Researcher: This site on a Pseudomonas WGR domain-containing protein puts acidic side chains, arginines and small residues close together on a helix and its neighbouring loops. How does an antibody Fv complement such a mixed surface?

The target is: MSRHFCLTRRSPGVVTRIECAIHPLAGGQGLWTLLCAAGLDAAQPSAVKAQGPFHGLAEAQAVLGEIIDNLRGQGYRNVDEPSIWCLHMQAELRRQNAGRGHPAGDFRWVP

The starting Fv is: VH: QVQLQESGPELVKPGASVKISCKASGYTLTSSRTSWVKQSNGKSLEWIGIIYSGGIGTNYNQKFKGKATLTVDQASSTAYMQLNSLTSEDSAVYYCVRTESFDPDISYWGQGTTLTVSS VL: DIVLTQSPSSIYASLGERVTLTCKASQDVYDYLNWFQQKPGKSPKTLIYRASNLQDGVPSRFSGGGSGQDYSLTISSLEFEDIGIYYCLQLRQKPWTFGGGTRLEIK

Folding the sequences together gives this model.
């Protein structure tokens, strides 16, 4: 369902990385968020941001699709590597869920 | 399976406008983005533009700005392309192209709409 | 705009032959290149996405390869149903652009 995208762009002496993923928000209201992490490859991200909330998975996918298309035009290429910033994005998801009616005992996030 | 059904052939006069539709069965357009492609003389292909579902935006090939207008009706899961100020140069087959929900490179083509602009 | 140049413009080949078509981009397209087939009188059908991935429902005799600016489509053993025109399409940079096509015919 959700997909994680990892993209890199090479410049002389520098590789930048962007990771994006879509996740449901807590609270059982059918809301979704788009998480993006950006920074230098092989380093901690310099930014982690969320966009949303979106009303349903399809809306989030449309936004992600446009972001991916724009990044391709900026010189980013898709890489088939595991996420290196999963924990940073999990922390941002936790911040987005603050005050959204956490389900008792069963809040789980799987990257 | 995704099936894209476009509206039927159009015969129109110069100066008129036409609106071509593209409806998906088996999926909704809210999980996809829709591109439109012009095929001239049965061979030459040009990308016209793309509309992203959910009101995100529309990008046009500069060659078709002012000629084409892309819209989506989310309730009916139907994408539309309006072509304005038609001339004989607009006579072509027009395709809608949709992508899969989870991979924007996996794509499906409609059956095509033949547009004939005649004096 | 990124220009895609397909070669050869036409291929005449025998049943069972291995056929290779090429697509050269004017700049790196980062494997964001699709191949599709248009049989006579029919709408296009995507065969290969992102340079080398076979789309579901496409026969395994089709394969894609290459990287950077140079891409290829291979049919390992030509069949009669493969008659048609083959196009490449780059999805790296808008406006997205098409090659001029390679016409494939059976001797």
């Amino acid at each position: 369902m959700s997909r994680h995208f990892c993209l890199t762009r090479r410049s002389p002496g520098v590789v930048t990385r962007i990771e994006c993923a879509i996740h449901p928000l807590a609270g059982g209201q059918g809301l979704w968020t788009l998480l993006c992490a950006a920074g230098l490859d092989a380093a901690q991200p310099s930014a982690v941001k969320a966009q949303g909330p979106f009303h349903g998975l399809a809306e989030a996918q449309a936004v992600l699709g446009e972001i991916i298309d724009n990044l391709r035009g900026q010189g980013y290429r898709n890489v088939d590597e595991p996420s290196i910033w999963c924990l940073h994005m999990q922390a941002e998801l936790r911040r987005q869920n603050a005050g959204r009616g956490h389900p008792a005992g069963d809040f789980r996030w799987v990257p | 399976q995704v099936q894209l059904q476009e509206s039927g052939p159009e015969l129109v006069k110069p100066g008129a406008s036409v609106k071509i539709s593209c409806k998906a069965s088996g999926y909704t357009l809210t999980s996809s983005r829709t591109s439109w492609v012009k095929q001239s003389n049965g061979k030459s292909l040009e990308w016209i533009g793309i509309i992203y579902s959910g009101g995100i935006g529309t990008n046009y090939n500069q060659k078709f700005k002012g000629k084409a207008t892309l819209t989506v009706d989310q309730a009916s899961s139907t994408a539309y392309m309006q072509l304005n100020s038609l001339t004989s140069e607009d006579s072509a087959v027009y395709y809608c192209v949709r992508t899969e929900s989870f991979d924007p490179d996996i794509s499906y083509w409609g059956q095509g709409t033949t547009l004939t602009v005649s004096s | 705009d990124i220009v895609l140049t397909q070669s050869p413009s036409s291929i005449y080949a025998s049943l069972g032959e291995r056929v290779t078509l090429t697509c050269k981009a004017s700049q790196d397209v980062y494997d964001y290149l699709n191949w599709f087939q248009q049989k006579p009188g029919k709408s296009p059908k995507t065969l290969i996405y992102r340079a080398s991935n076979l789309q579901d429902g496409v026969p395994s005799r089709f394969s894609g390869g290459g990287s950077g600016q140079d891409y290829s489509l291979t049919i390992s053993s030509l069949e009669f149903e493969d008659i048609g025109i083959y196009y490449c399409l780059q999805l790296r940079q808008k406006p997205w652009t098409f090659g001029g096509g390679t016409r494939l015919e059976i001797k």

Modeller: Every structure and binding effect here is computed rather than measured. HC and LC mark the binder's heavy and light chains, and other residues are the target's. Numbering is sequential along each chain, not by an antibody scheme.

Researcher: The first step combines HC Ile50→Leu, HC Tyr52→Phe and LC Arg92→Glu. Is that a stronger predicted binder, a weaker one, or no different?

Modeller: Far weaker, with no reliable predicted pose. HC Tyr52 originally lies against target Gly65, Glu66 and Asp69 and hydrogen-bonds to Asp69, which HC Ile50 grazes. LC Arg92 bonds to the backbone of target Arg72 and Gly73. Losing the hydroxyl or reversing the charge could hurt, but the effects cannot be separated.

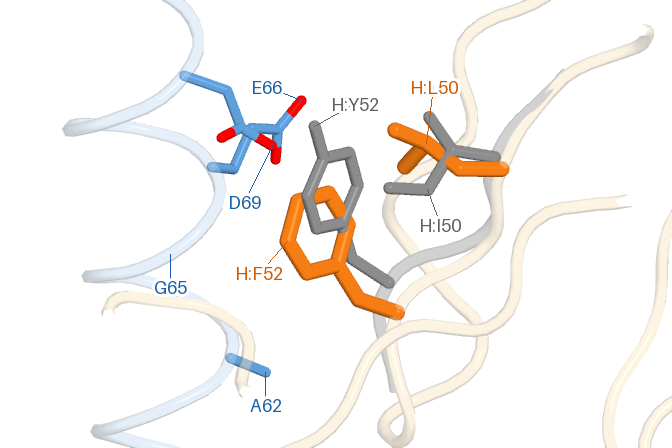
HC Tyr52→Phe and Ile50→Leu are overlaid on the earlier pose, with old side chains gray, new ones orange, and target Ala62, Gly65, Glu66 and Asp69 blue. Each close-up shows one of several predicted models, with close polar atoms joined by dashes; the text goes by what most predictions agree on, which may be fewer bonds.

Researcher: Is LC Asp31→Glu predicted to strengthen or weaken binding?

Modeller: Neither; predicted binding stays about the same. This CDR-L1 aspartate has no stable contact, while the longer glutamate reaches target Arg77. The new salt bridge may only repay its cost in desolvation, and it is not kept.

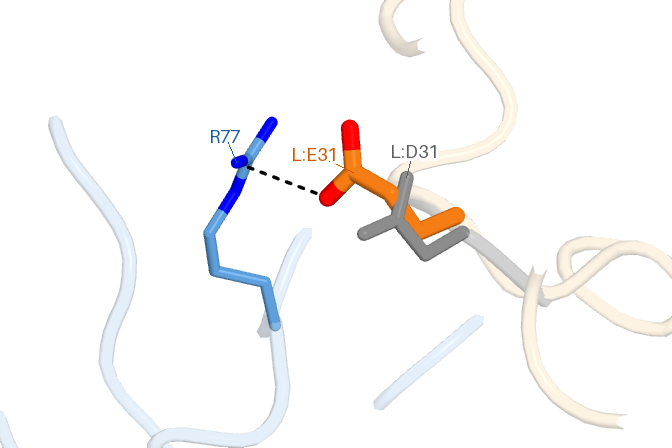
LC Asp31→Glu is shown with target Arg77.

Researcher: With LC Arg50→Val, is modelled binding increased, decreased or unchanged?

Modeller: Decreased. Valine removes a CDR-L2 positive charge near target Arg3 and Arg72, but makes no lasting contact itself. HC Asp103 loses its salt bridge to target Arg3, and LC Tyr32 trades packing on Asn78 for a hydrogen bond. Relieving repulsion is apparently not enough.

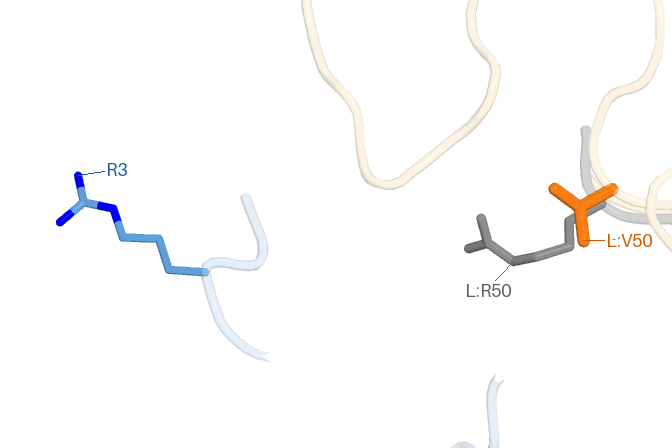
LC Arg50→Val is shown with target Arg3.

Researcher: What is the expected affinity change for LC Arg92→Ala?

Modeller: A decrease. This CDR-L3 position keeps its backbone bond to target Gly73, but alanine cannot donate a side-chain hydrogen bond to the backbone of Arg72. That loss plausibly matters, though contacts elsewhere also rearrange.

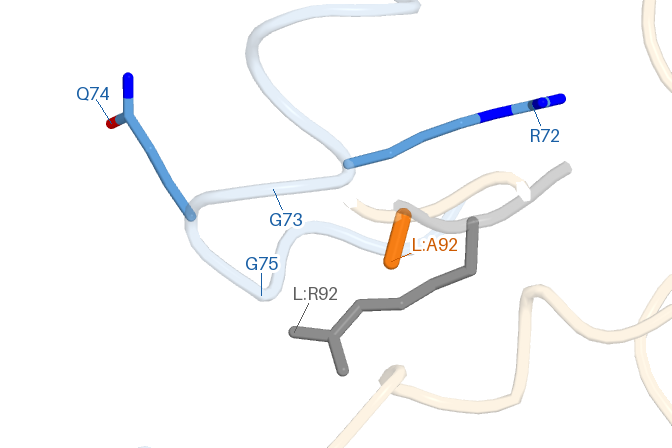
LC Arg92→Ala appears beside target Arg72 through Gly75.

Researcher: Where do predictions place LC Arg92→Gln: stronger binder, weaker binder or no change?

Modeller: No real change. Glutamine keeps both hydrogen bonds and rests against target Arg72. Set beside alanine, this suggests that a donor matters more than a charge here. The HC Asp103 bridge to target Arg3 disappears again, so it looks dispensable. The starting design remains the running best.

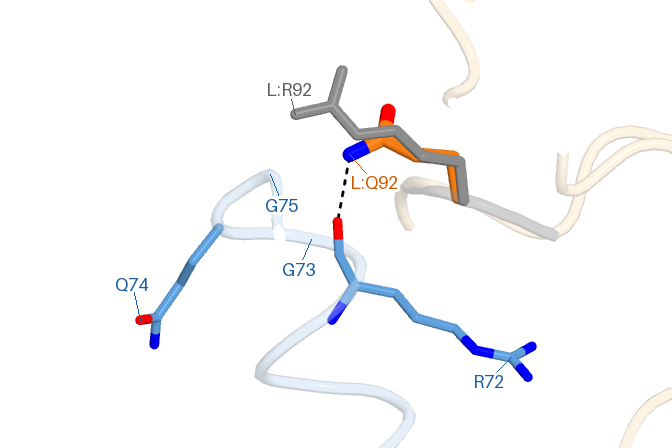
LC Arg92→Gln appears beside target Arg72 through Gly75.

Researcher: Does HC Asp105→Trp strengthen or weaken predicted binding?

Modeller: It weakens it greatly. The CDR-H3 aspartate pairs with target Arg72, and tryptophan replaces that charge with a bulky ring. No dependable pose emerges, so lost pairing and crowding are only possible explanations.

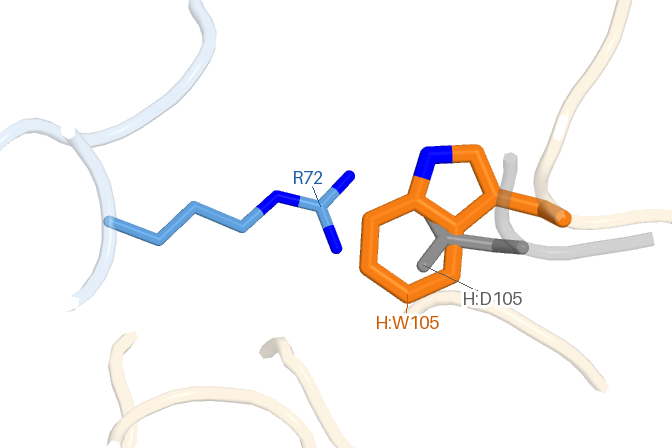
HC Asp105→Trp is overlaid on the earlier pose near target Arg72.

Researcher: How would you classify computed binding with HC Ser53→Pro, HC Gly57→Val and LC Asn53→Lys: increased, decreased or unchanged?

Modeller: Increased, making this the running best. The old residues make little or no contact. Now, in CDR-H2, HC Pro53 sits against target Ala58 and Ala62, and HC Val57 against Ala62 and Glu66. In CDR-L2, LC Lys53 forms a salt bridge with target Asp80. HC Asn59 also gains a hydrogen bond to target Glu66, while HC Ile56 loses its packing. Compact nonpolar groups seem suited to the helix's alanines, but no single change can take the credit.

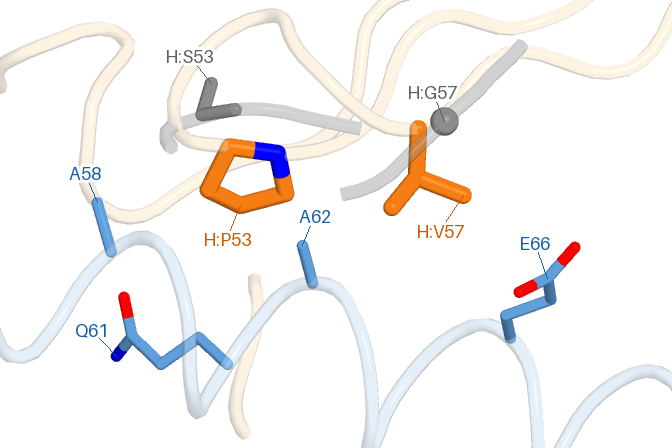
HC Ser53→Pro and Gly57→Val appear with target Ala58, Gln61, Ala62 and Glu66, the old binder overlaid on the new pose.

Researcher: From there, what happens to expected affinity with HC Pro53→Phe, HC Val57→Asp and LC Tyr32→Trp?

Modeller: It falls sharply, and the pose moves. HC Asp57 puts a negative charge beside target Glu66, whose bond to HC Asn59 disappears. LC Trp32 touches more residues than tyrosine does but loses the hydrogen bonds to target Asn78, while HC Phe53 adds contact with target Glu59. Repulsion and lost bonds probably outweigh the larger rings' packing.

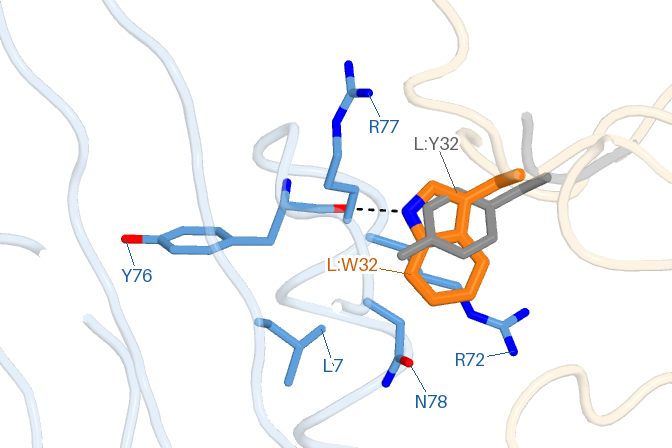
LC Tyr32→Trp is shown among target Leu7, Arg72, Tyr76, Arg77 and Asn78.

Researcher: Take HC Arg33→Asn, HC Ile50→Ala and LC Asp28→Ala. Is the predicted binder stronger, weaker or the same?

Modeller: Much weaker, and it cannot be placed with confidence. In the running best, HC Arg33 in CDR-H1 bridges to target Asp69, whereas HC Ile50 and LC Asp28 only brush target Asp69 and Arg77, respectively. The missing arginine is the likeliest cause, though it is never changed alone.

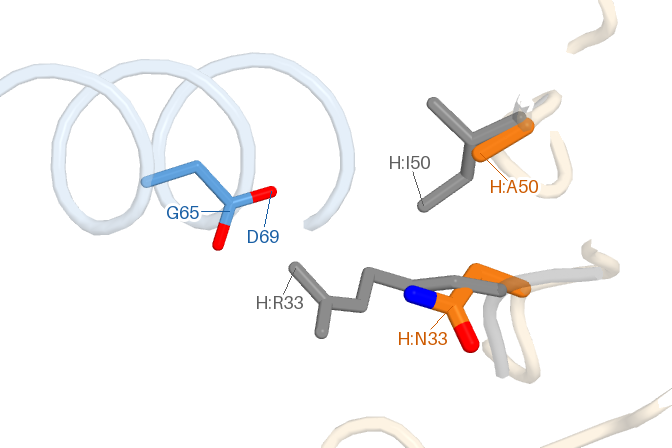
HC Arg33→Asn and Ile50→Ala are overlaid on the earlier pose near target Gly65 and Asp69.

Researcher: Are HC Tyr52→Lys, Asn59→Tyr and Ser101→Val together predicted to strengthen or weaken binding?

Modeller: To weaken it. HC Lys52 bridges to target Glu66 and Asp69 but lacks tyrosine's packing on Gly65 and Asp69. HC Tyr59 loses the bond to target Glu66, and LC Trp96 comes off Asp69. HC Val101 packs against target Gln61, which serine only skims. The new salt bridges apparently cannot replace the fitted packing and hydrogen bonds.

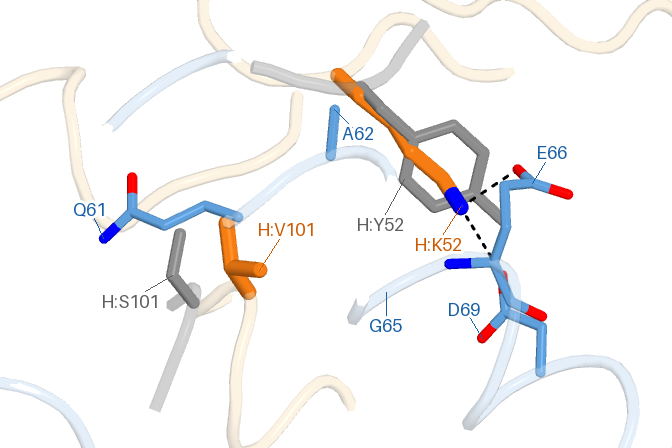
HC Tyr52→Lys and Ser101→Val appear with target Gln61, Ala62, Gly65, Glu66 and Asp69.

Researcher: Does HC Asp105→Glu leave modelled binding increased, decreased or unchanged?

Modeller: Decreased. Despite having the same charge, glutamate loses the salt bridge to target Arg72, and LC Lys94 loses its bridge to target Asp69. The pairing seems to depend on aspartate's shorter reach.

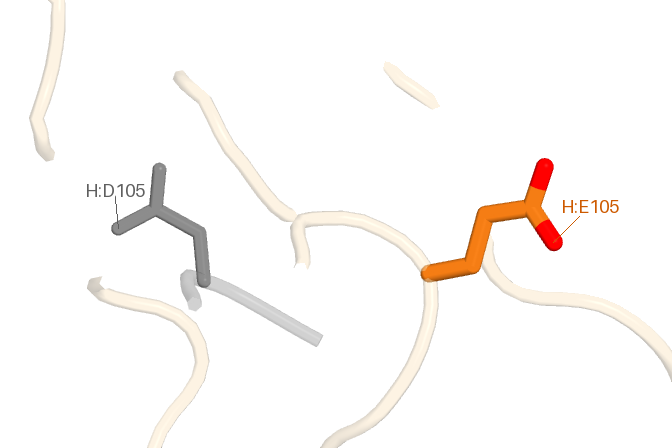
HC Asp105→Glu is shown with the old binder overlaid on the new pose and no target residue near enough to draw.

Researcher: What affinity change is expected from HC Ser31→Trp, Tyr52→Thr and Pro53→Phe?

Modeller: A decrease, with a shifted pose. HC Ser31 hardly reaches target Gln61, whereas tryptophan covers Arg3, Phe5, Ile22 and Gln61. But HC Thr52 retains only the contact with target Ala62, losing the Asp69 bond, and HC Phe53 gives up proline's hold on the alanines. The new patch appears not to repay these losses along the helix.

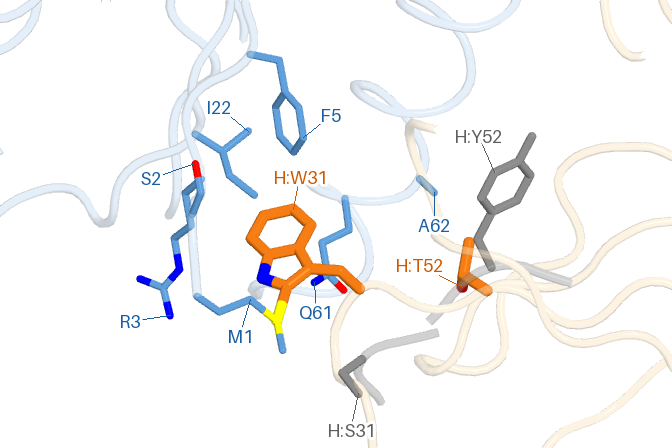
HC Ser31→Trp and Tyr52→Thr appear with target residues including Arg3, Phe5, Ile22, Gln61 and Ala62, the old binder overlaid on the new pose.

Researcher: How does HC Ser101→Leu sort in the predictions: stronger, weaker or no different?

Modeller: Weaker. Serine scarcely meets target Phe5 and Gln61, while leucine packs against Gln61 and Gly65, and neighbouring HC Phe102 gains contacts too. However, HC Pro53 leaves target Ala58, and LC Tyr32 and LC Arg92 lose bonds to the target backbone at Asn78 and Arg72. Bulk here in CDR-H3 may unsettle the rest of the interface.

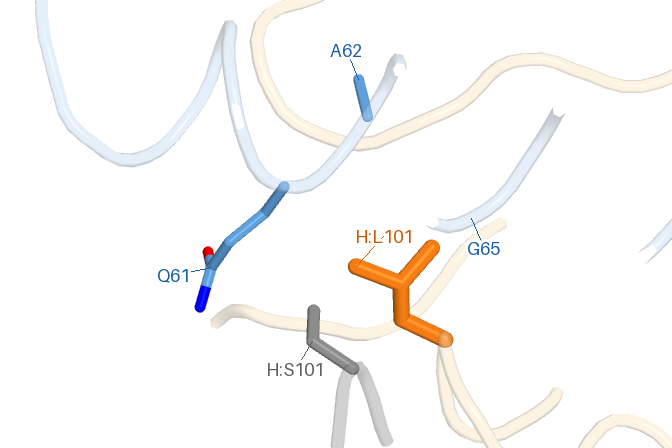
HC Ser101→Leu is shown with target Gln61, Ala62 and Gly65.

Researcher: Is HC Ile56→Val expected to strengthen or weaken binding?

Modeller: To strengthen it, so it joins the running best. Neither side chain at this CDR-H2 position holds a stable target contact at this stage, so the contacts do not explain the gain.

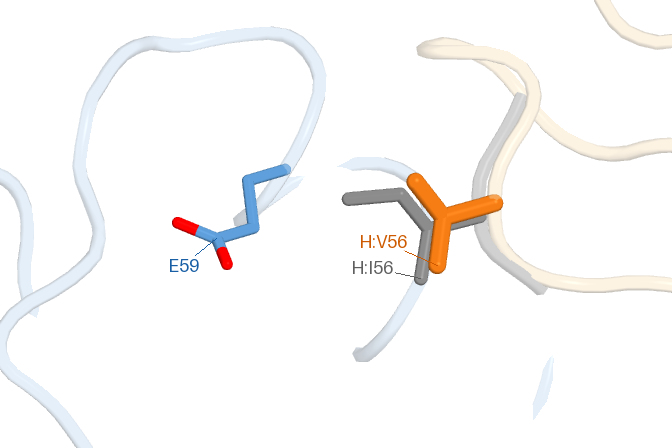
HC Ile56→Val is shown with target Glu59.

Researcher: On that background, is predicted binding increased, decreased or unchanged by HC Asp105→Thr?

Modeller: Decreased. Neutral threonine loses the bridge to target Arg72, the pose shifts, and HC Pro104 leaves target Phe5. Taken with tryptophan and glutamate, this suggests that the position needs both negative charge and a short side chain.

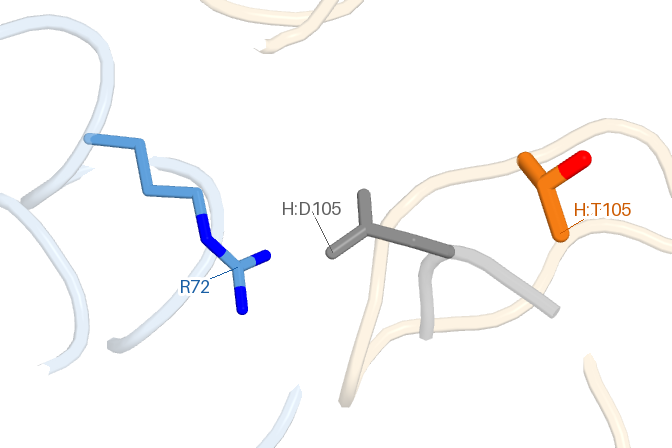
HC Asp105→Thr is shown with target Arg72.

Researcher: What is the expected effect on affinity of HC Tyr52→Ser, HC Gly54→Tyr and LC Arg92→Leu?

Modeller: A decrease. HC Ser52 touches only target Ala62, without the Asp69 bond. LC Leu92 lies against target Arg72 but loses the hydrogen bonds to the backbone there. HC Tyr54 packs against target Ala58, which glycine just grazes, yet the pose moves and HC Pro53 leaves both alanines. The lost polar anchors probably contribute.

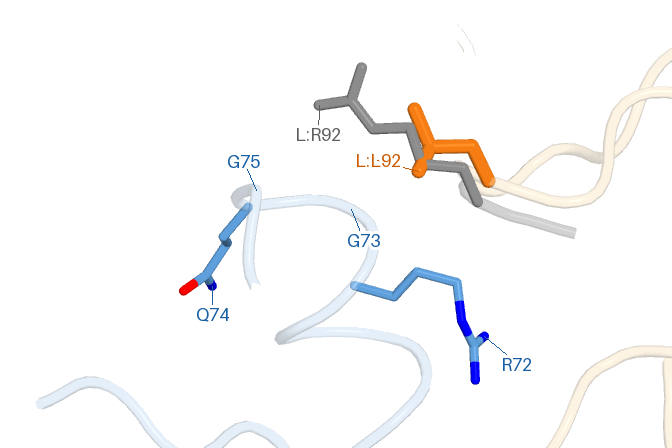
LC Arg92→Leu appears beside target Arg72 through Gly75.

Researcher: Which design is best overall?

Modeller: The one carrying HC Ser53→Pro, HC Ile56→Val, HC Gly57→Val and LC Asn53→Lys. It is predicted to bind far better than the start, with moderate confidence in its interface.

Its sequence is: VH: QVQLQESGPELVKPGASVKISCKASGYTLTSSRTSWVKQSNGKSLEWIGIIYPGGVVTNYNQKFKGKATLTVDQASSTAYMQLNSLTSEDSAVYYCVRTESFDPDISYWGQGTTLTVSS VL: DIVLTQSPSSIYASLGERVTLTCKASQDVYDYLNWFQQKPGKSPKTLIYRASKLQDGVPSRFSGGGSGQDYSLTISSLEFEDIGIYYCLQLRQKPWTFGGGTRLEIK

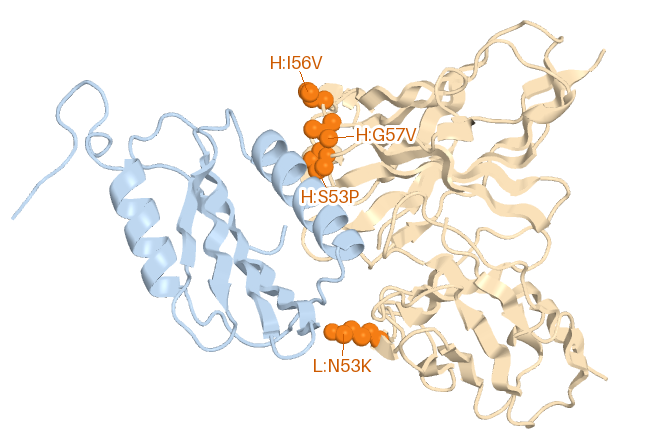
The whole final complex shows the target in pale blue and the binder in pale orange, with side chains that differ from the start as orange spheres.

Researcher: So what does this target want from a binder?

Modeller: The predictions favor surrounding target Asp69 with positive charges from HC Arg33 and LC Lys94, a hydroxyl from HC Tyr52 and the ring of LC Trp96. Target Arg72 is best met by aspartate at HC 105, with a donor such as arginine or glutamine at LC 92 for its backbone. LC Tyr30, Tyr32 and Asp28 engage the loop around target Arg77, and LC Arg50 ends up pairing with target Asp80. Compact nonpolar residues at HC 53 and 57 over the helix's alanines, plus lysine at LC 53 for Asp80, are favored as a group, and valine is preferred to isoleucine at HC 56.

The predictions argue against bulk at HC 101 and, less certainly because the changes come in combinations, against replacing HC Tyr52 or placing an acid beside target Glu66. Extra packing repeatedly fails to improve modelled binding when it costs established hydrogen bonds.